# Redesigning a nanobody for a Marinilabiliaceae sorting domain protein

The target is a secretion system C-terminal sorting domain-containing protein from a Marinilabiliaceae bacterium.

Target sequence, possibly one domain of the protein: MPASDVSLTANFDILTSLNDKEATIIQVWPNPFEAEILISGGTDIKQVTLVTLLGETIFKTDYSVSNIQTSHLSPGVYILKIEDNDGRISSYTLIKK

Starting nanobody, numbered sequentially along the chain: QVKLEESGGGLVQAGGSLRLSCAASGRTDGISVMGWFRQTPGKERELVAAIIIANGLTHYADSVKGRFTISRDNAKSTVYLQMNSLKPEDTAVYYCAAIASPTLRRYWGPGTQVTVSS

Here is the predicted structure of the unmutated complex.
């Protein structure tokens, strides 16, 4: 119990420092995914889009979201695209089970 | 620009095997996924197999699981589709595809015919 508490505290301080200076770090999980895709990090998000390999748009918002509900999607390969207000695009290739 | 070139298609008897190859050339450093689609006349292209370049994760259509294997050459931007235990319903034009990140631009090869006779 105490060792895990100390470890969590140290990790939190490191993440806080990184957020102050590199506020655009984005994490996307799990991969493979089933029921949802989780998204954390990033600032000034303009758009979040989930597409198939063929380019069919599955989900799109004009703002940041912390999760996308995906239990209804067919197994396959999907690409999550995240665009910030500076026009920077990050993409994440994900497999649906 | 990325150019894709397929090879290895042809005519084979049911139960036989073929190995398809797809070589990517040009500005390949941004490719994040490569894979194979197939299409029969009157139907939409269907995903057969894909491999994520960064981590090697693979996905297969249910209809080909256990019979087809996608792989890549670690030294080249080349992917392969080993097709075993071929069935007449595998007859199709097979297209190589590559997707570049972060633009999500999609590149297609010209396609190669696979014909499986009974």
């Amino acid at each position: 119990m105490p060792a895990s508490d100390v470890s969590l505290t140290a990790n939190f301080d490191i993440l806080t420092s990184l957020n102050d200076k590199e506020a655009t770090i984005i994490q996307v999980w799990p991969n493979p995914f089933e029921a949802e895709i989780l998204i954390s990090g990033g600032t000034d998000i303009k758009q979040v889009t989930l597409v198939t390999l063929l380019g069919e748009t599955i989900f799109k918002t004009d703002y940041s979201v912390s999760n996308i509900q995906t239990s209804h999607l067919s197994p396959g390969v999907y690409i999550l695209k995240i665009e910030d207000n500076d026009g920077r695009i990050s993409s994440y290739t994900l497999i649906k089970k | 620009q990325v150019k894709l070139e397929e090879s290895g298609g042809g005519l084979v008897q049911a139960g036989g095997s073929l190995r398809l190859s797809c070589a990517a050339s040009g500005r390949t450093d941004g490719i994040s996924v490569m894979g194979w689609f197939r299409q029969t006349p009157g139907k939409e292209r269907e995903l057969v197999a894909a491999i994520i370049i960064a981590n090697g994760l693979t996905h297969y259509a249910d209809s080909v699981k256990g019979r087809f294997t996608i792989s890549r050459d670690n030294a080249k931007s080349t992917v392969y589709l080993q097709m075993n235990s071929l069935k007449p319903e595998d007859t199709a034009v097979y297209y190589c595809a590559a997707i570049a990140s972060p633009t999500l631009r999609r590149y297609w090869g010209p396609g190669t015919q696979v014909t499986v006779s009974s």

Every structure and outcome here is predicted from a computed interface, and none is measured.

## S32D/S101A/P102L

We begin with the binder's S32, in CDR1, which grazes target T93. In CDR3, S101 hydrogen-bonds to target S91, and P102 rests against target I89.

The modelled interface improves, and this design becomes the current lead. D32 still only grazes T93. A101 trades the hydrogen bond for contact with target I79, while L102 keeps I89 and adds a backbone hydrogen bond to target K81. Binder L104 also gains target V51. CDR3 plausibly fits these largely nonpolar strands better, though we cannot credit any one replacement.

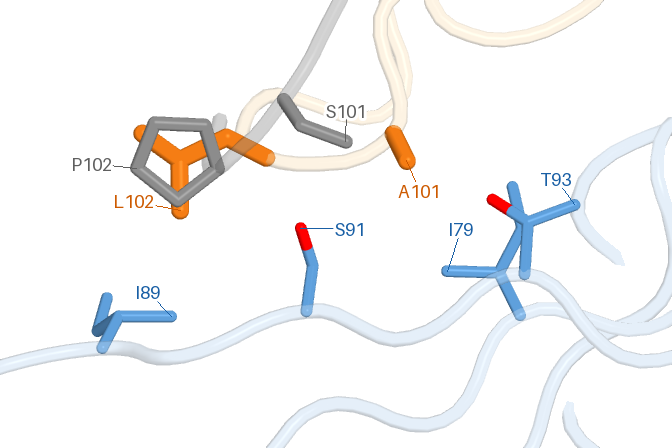
P102L and S101A near target I79, I89, S91 and T93, with old side chains gray, new ones orange and target residues blue. The close-ups each come from a single predicted structure, whose polar contacts are dashed; some don't hold up in repeat predictions, and the text doesn't count them.

## I99Q/A101L

Both positions lie in CDR3, where I99 contacts target L53 and A101 contacts target I79.

This design comes out far behind in the prediction, with no reliable placement on the target. Glutamine brings a polar amide to a hydrophobic contact, and leucine may crowd the space beside I79. Either could be responsible.

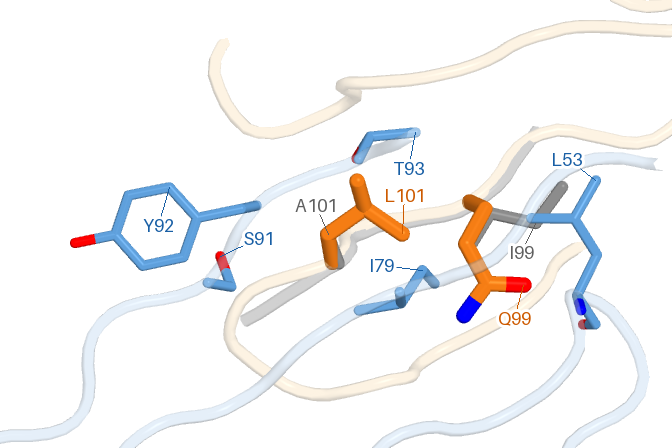
A101L and I99Q, overlaid on the earlier pose, near target L53, I79, S91 and T93.

## H59I/A101S/L102V

In CDR2, H59 lies against target P75, G76, V77 and I95. A101 meets target I79, and L102 engages target K81 and I89.

The replacements are predicted to diminish binding sharply, and the model finds no convincing pose. Serine at 101 was compatible with binding in the starting model, so suspicion falls more on losing the histidine ring or shortening residue 102.

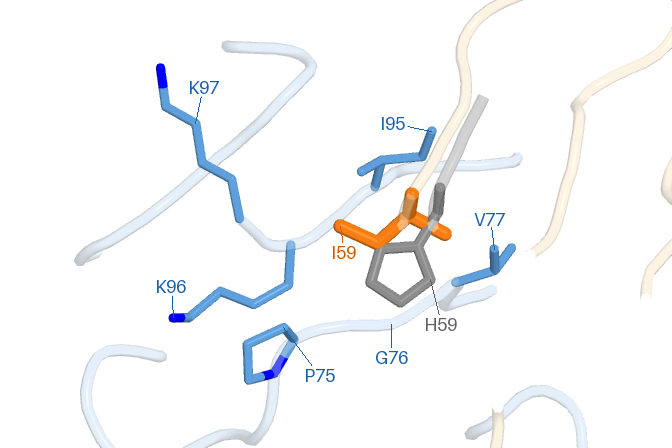
H59I beside target P75, G76, V77 and I95.

## D32Q/H59V

D32 sits at the margin, near target T93, while H59 covers the target's P75–V77 stretch and I95.

The modelled interface deteriorates badly. Q32 remains marginal, and V59 keeps P75, G76 and I95 but misses V77. Binder V33 shifts from T93 to V77, and binder L102 loses target I89. Perhaps valine fills the histidine's space poorly and the binder settles differently, although the lost charge at 32 could also matter.

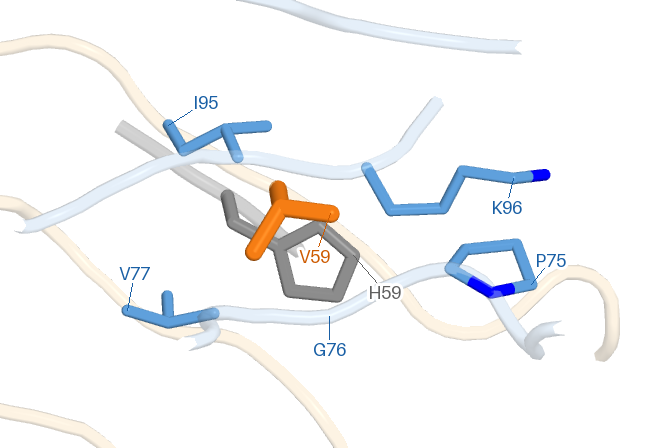
H59V beside target P75, G76, V77 and I95.

## I52L/L57N/L104G

In CDR2, I52 contacts target T93 and I95, and L57 contacts target N31. In CDR3, L104 spans target V51, I79 and K81.

The prediction puts this design well behind, without a dependable pose. Glycine removes an entire hydrophobic side chain, a likely cost, but the altered shape at 52 and polarity at 57 may contribute.

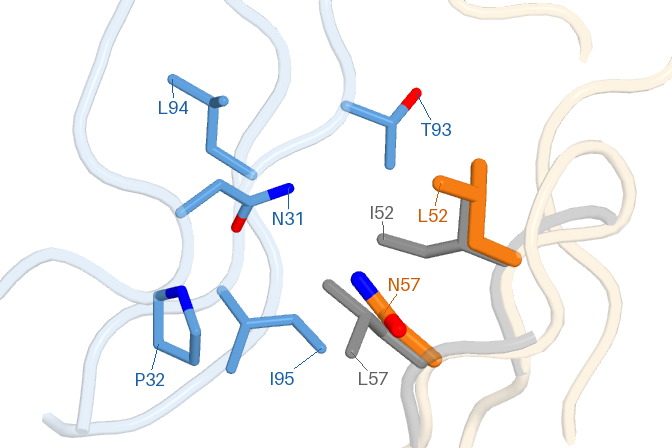
I52L and L57N, overlaid on the earlier pose, near target N31, P32, T93 and I95.

## N55Y/A101L/L102I

The binder's N55, in CDR2, brushes target N31. A101 sits on target I79, and L102 meets target K81 and I89.

Predicted binding diminishes steeply, and the complex cannot be placed with confidence. Leucine at 101 again accompanies a large loss, consistent with limited room there, though neither of the other replacements is cleared.

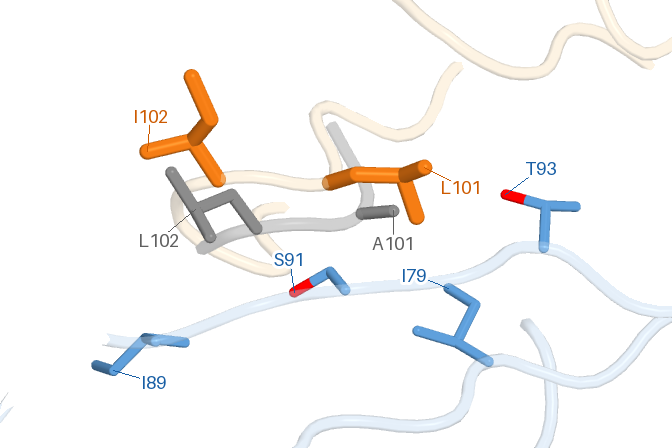
A101L and L102I near target I79, I89, S91 and T93.

## T58I/A101G/L104I

T58, in CDR2, makes only glancing contact with target I95. A101 and L104 share target I79, with L104 also reaching target V51 and K81.

The design comes out about level in the prediction, so the current lead stays. I58 remains peripheral, G101 only skims I79, and I104 keeps V51 and K81 but loses I79. Meanwhile, binder L47 gains target V77, and binder L102 gains target S90 and a backbone hydrogen bond to target S91. These gains may offset the thinner packing.

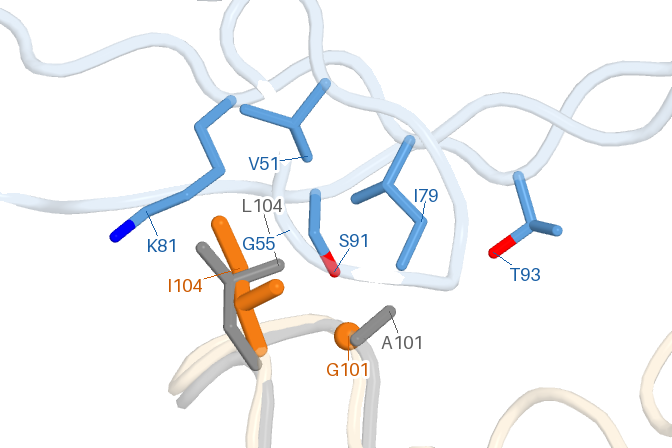
L104I and A101G near target V51, I79, K81 and S91.

## V33L/I99V/R106H

V33, in CDR1, contacts target L53 and T93. In CDR3, I99 also touches L53, and R106 lies against target L54.

The modelled interface is essentially unchanged, and the replacements are not kept. L33 adds target V77, V99 retains L53, and H106 retains L54 while hydrogen-bonding to the L53 backbone. Preserving the hydrophobic contacts probably explains the tolerance, but the extra contacts bring no net gain.

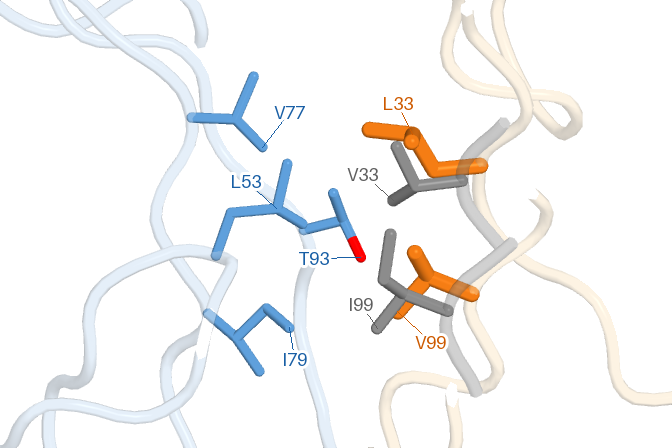
V33L and I99V near target L53, V77, I79 and T93.

## I52V/I99W/A101L

Here I52 starts against target T93 and I95, I99 against target L53, and A101 against target I79.

The modelled interface deteriorates severely, leaving no credible pose. Tryptophan and leucine add considerable bulk at nearby CDR3 positions, so crowding is a reasonable guess.

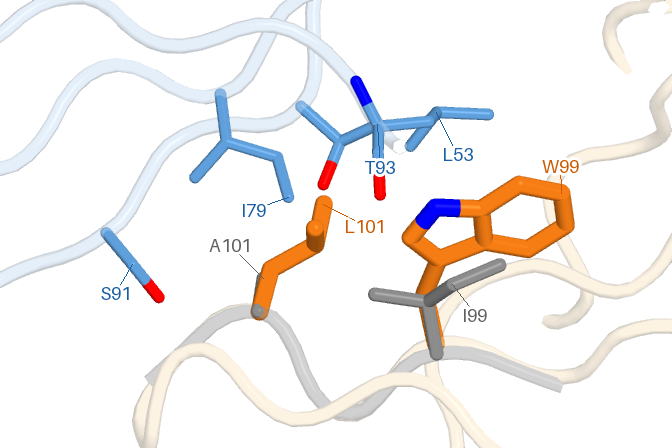
A101L and I99W, overlaid on the earlier pose, near target L53, I79, S91 and T93.

## D32Y/T58I/R106F

D32 and T58 lightly touch target T93 and I95, respectively, and R106 contacts target L54.

This combination falls far behind in the prediction, and its placement is uncertain. I58 has already appeared in a design that held level, which points toward the aromatic replacements. Each removes a charge and introduces a rigid ring.

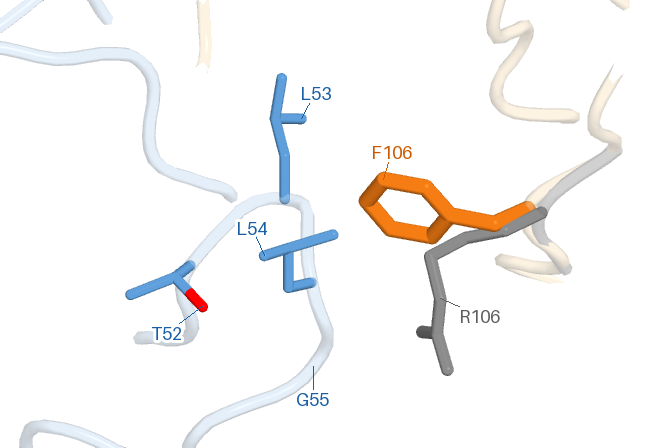
R106F, overlaid on the earlier pose, beside target T52, L53, L54 and G55.

## T58L/L102M

T58 is on the fringe of target I95. L102 rests on target I89 and makes a backbone hydrogen bond to target K81.

The pair is predicted to boost binding, and it is carried forward as the current lead. L58 and M102 make the same contacts as their predecessors, so contacts alone do not explain the gain. Flexible methionine might fit I89 more comfortably, but its effect cannot be separated from that of L58.

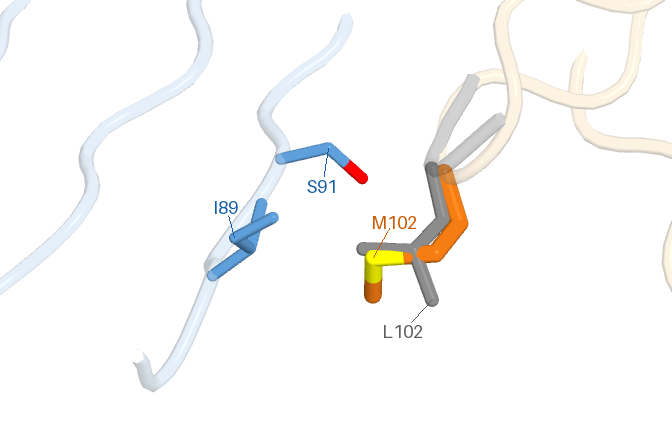
L102M beside target I89 and S91.

## I52V/A101G/L104N

I52 meets target T93 and I95, A101 meets target I79, and L104 covers target V51, I79 and K81.

The design comes out behind in the prediction. V52 keeps its partners, but G101 makes only faint contacts, and N104 merely grazes K81. Binder M102 gains target S91, and binder R106 hydrogen-bonds to the backbone of target L53, evidently without compensating. Since G101 was tolerated alongside I104, losing the hydrophobic side chain at 104 is a likely cause.

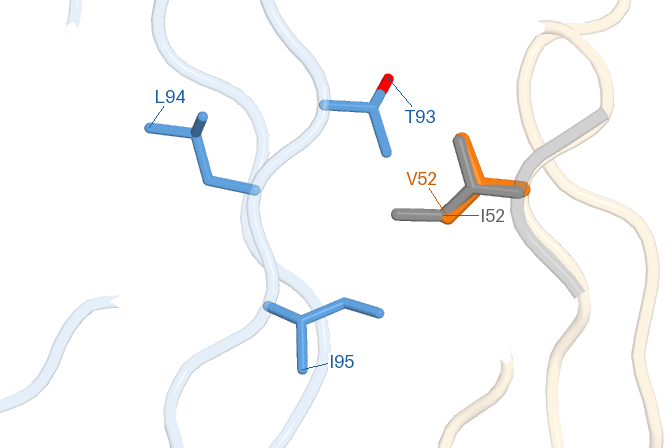
I52V beside target T93, L94 and I95.

## D32S/I99L/R106Y

D32 skims target T93, while I99 and R106 contact target L53 and L54, respectively.

Predicted binding drops heavily, and no trustworthy pose emerges. Serine simply restores the starting residue. The different branching at 99 or the ring at 106 may disturb the fit around the target's leucines.

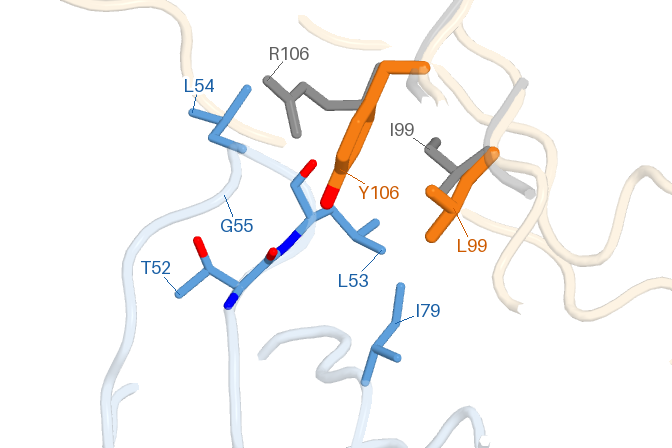
R106Y and I99L, overlaid on the earlier pose, near target L53, L54, G55 and I79.

## I52F/L58Q/I99Q

I52 lies on target T93 and I95, L58 grazes I95, and I99 lies on target L53.

The modelled interface deteriorates greatly, with no settled binding arrangement. Phenylalanine may be too large against the target strand, and glutamine again places a polar group by L53.

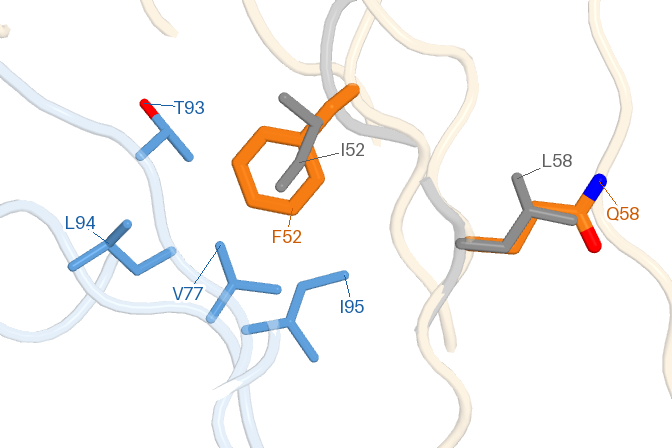
I52F and L58Q, overlaid on the earlier pose, near target V77, T93, L94 and I95.

## A50P/L57S/R106Y

In CDR2, A50 brushes target V77 and L57 contacts target N31. R106 rests on target L54.

This design trails by a wide margin in the prediction and lacks a reliable pose. Proline could distort the binder's strand, serine offers less packing surface, and tyrosine recurs at 106. We cannot tell their effects apart.

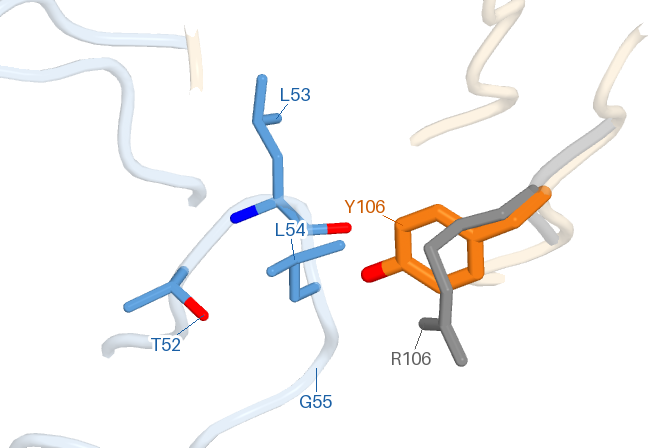
R106Y, overlaid on the earlier pose, beside target T52, L53, L54 and G55.

## M102L/R106M

M102 engages target I89 and, through its backbone, target K81. R106 contacts target L54.

The replacements are predicted to diminish binding. All those contacts survive, so they offer no explanation. Returning to leucine may undo part of the earlier gain, or arginine's polar tip may be useful at 106.

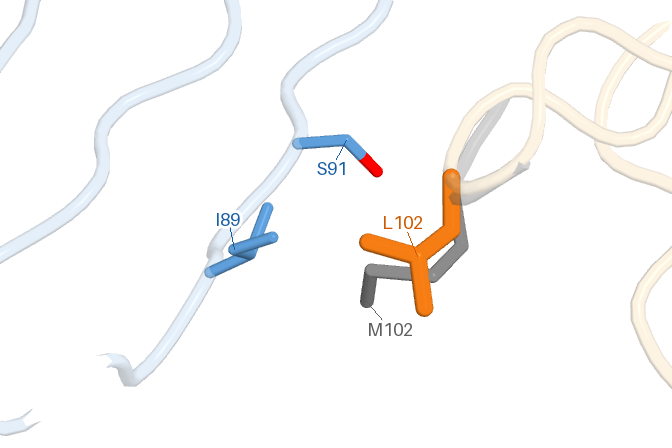
M102L beside target I89 and S91.

## L57M/R106W

L57 touches target N31, and R106 touches target L54.

The modelled interface deteriorates. M57 extends to target P32 and I95, while W106 spreads over target L53, L54, G55 and I79 and hydrogen-bonds to the L53 backbone. However, binder H59 loses target P75 and I95, and binder M102 loses its hydrogen bond to target K81. The new packing seems to come at the expense of established contacts.

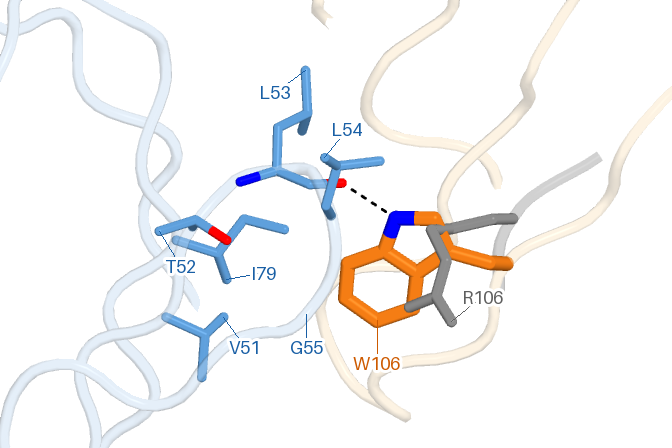
R106W near target L53, L54, G55 and I79.

## H59T/R106Y

H59 covers target P75, G76, V77 and I95, and R106 sits against target L54.

The prediction leaves this design far behind, with no clear pose. Threonine probably cannot cover the surface that histidine does, but tyrosine at 106 has also repeatedly accompanied large losses, so the cause stays ambiguous.

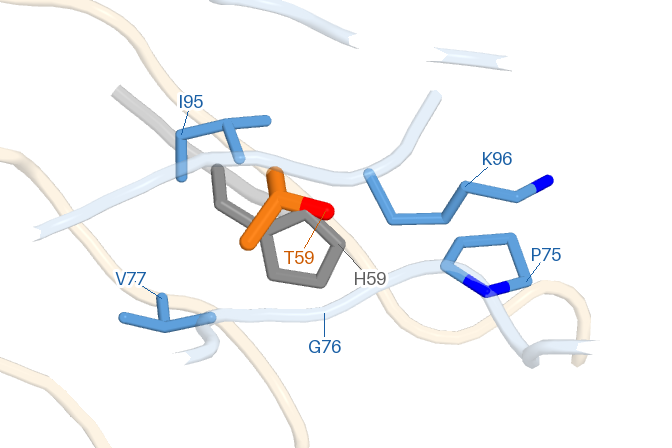
H59T beside target P75, G76, V77 and I95.

## L58T/I99L

L58 lightly contacts target I95, and I99 sits against target L53.

Predicted binding diminishes markedly. T58 remains peripheral, and L99 keeps L53 while adding target I79. Binder V33 gains target V77, but binder L104 loses target K81. Earlier leads tolerated T58, so leucine at 99 is the stronger suspect, perhaps because it displaces the neighboring CDR3 packing.

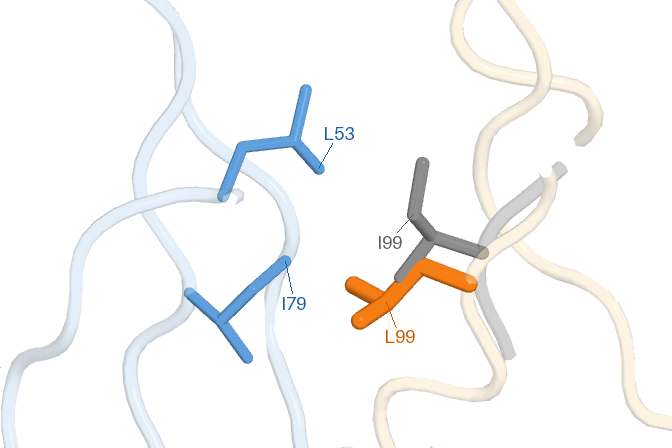
I99L beside target L53 and I79.

## What this target wants from a binder

The best design comes from the T58L/L102M step and carries S32D/T58L/S101A/P102M relative to the start. It comes out far ahead of the starting nanobody in the prediction, with moderate confidence in its modelled interface.

Final sequence: QVKLEESGGGLVQAGGSLRLSCAASGRTDGIDVMGWFRQTPGKERELVAAIIIANGLLHYADSVKGRFTISRDNAKSTVYLQMNSLKPEDTAVYYCAAIAAMTLRRYWGPGTQVTVSS

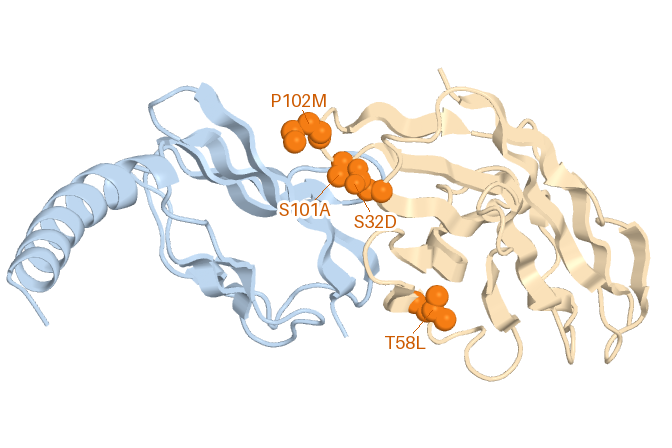
The final complex, with the target pale blue, the binder pale orange and side chains that differ from the start as orange spheres.

The predictions favor close hydrophobic packing around target L53 and L54, supplied by binder V33, I99 and R106 and by framework residues F37, L47 and W108. Position 99 appears to suit a beta-branched side chain, isoleucine or valine. At 106, arginine is retained and histidine appears tolerated.

Along the target's strands, the predictions favor a small residue at binder position 101 beside I79, methionine or leucine at 102 against I89 with its backbone bond to K81, and leucine or isoleucine at 104 by V51. In CDR2, they favor keeping I52 against target T93 and I95, and H59 across target P75–V77 and I95. Binder D32 and L58 are peripheral, and their individual value is unresolved.

Because replacements always came in groups, the cautions concern patterns. Designs fall behind in the prediction when they replace H59, put leucine at 101, strip the hydrophobic side chain from 104, put glutamine, leucine or tryptophan at 99, or put phenylalanine, tyrosine, tryptophan or methionine at 106. Above all, the predictions favor preserving the fit across the whole surface over adding bulk to gain local contacts.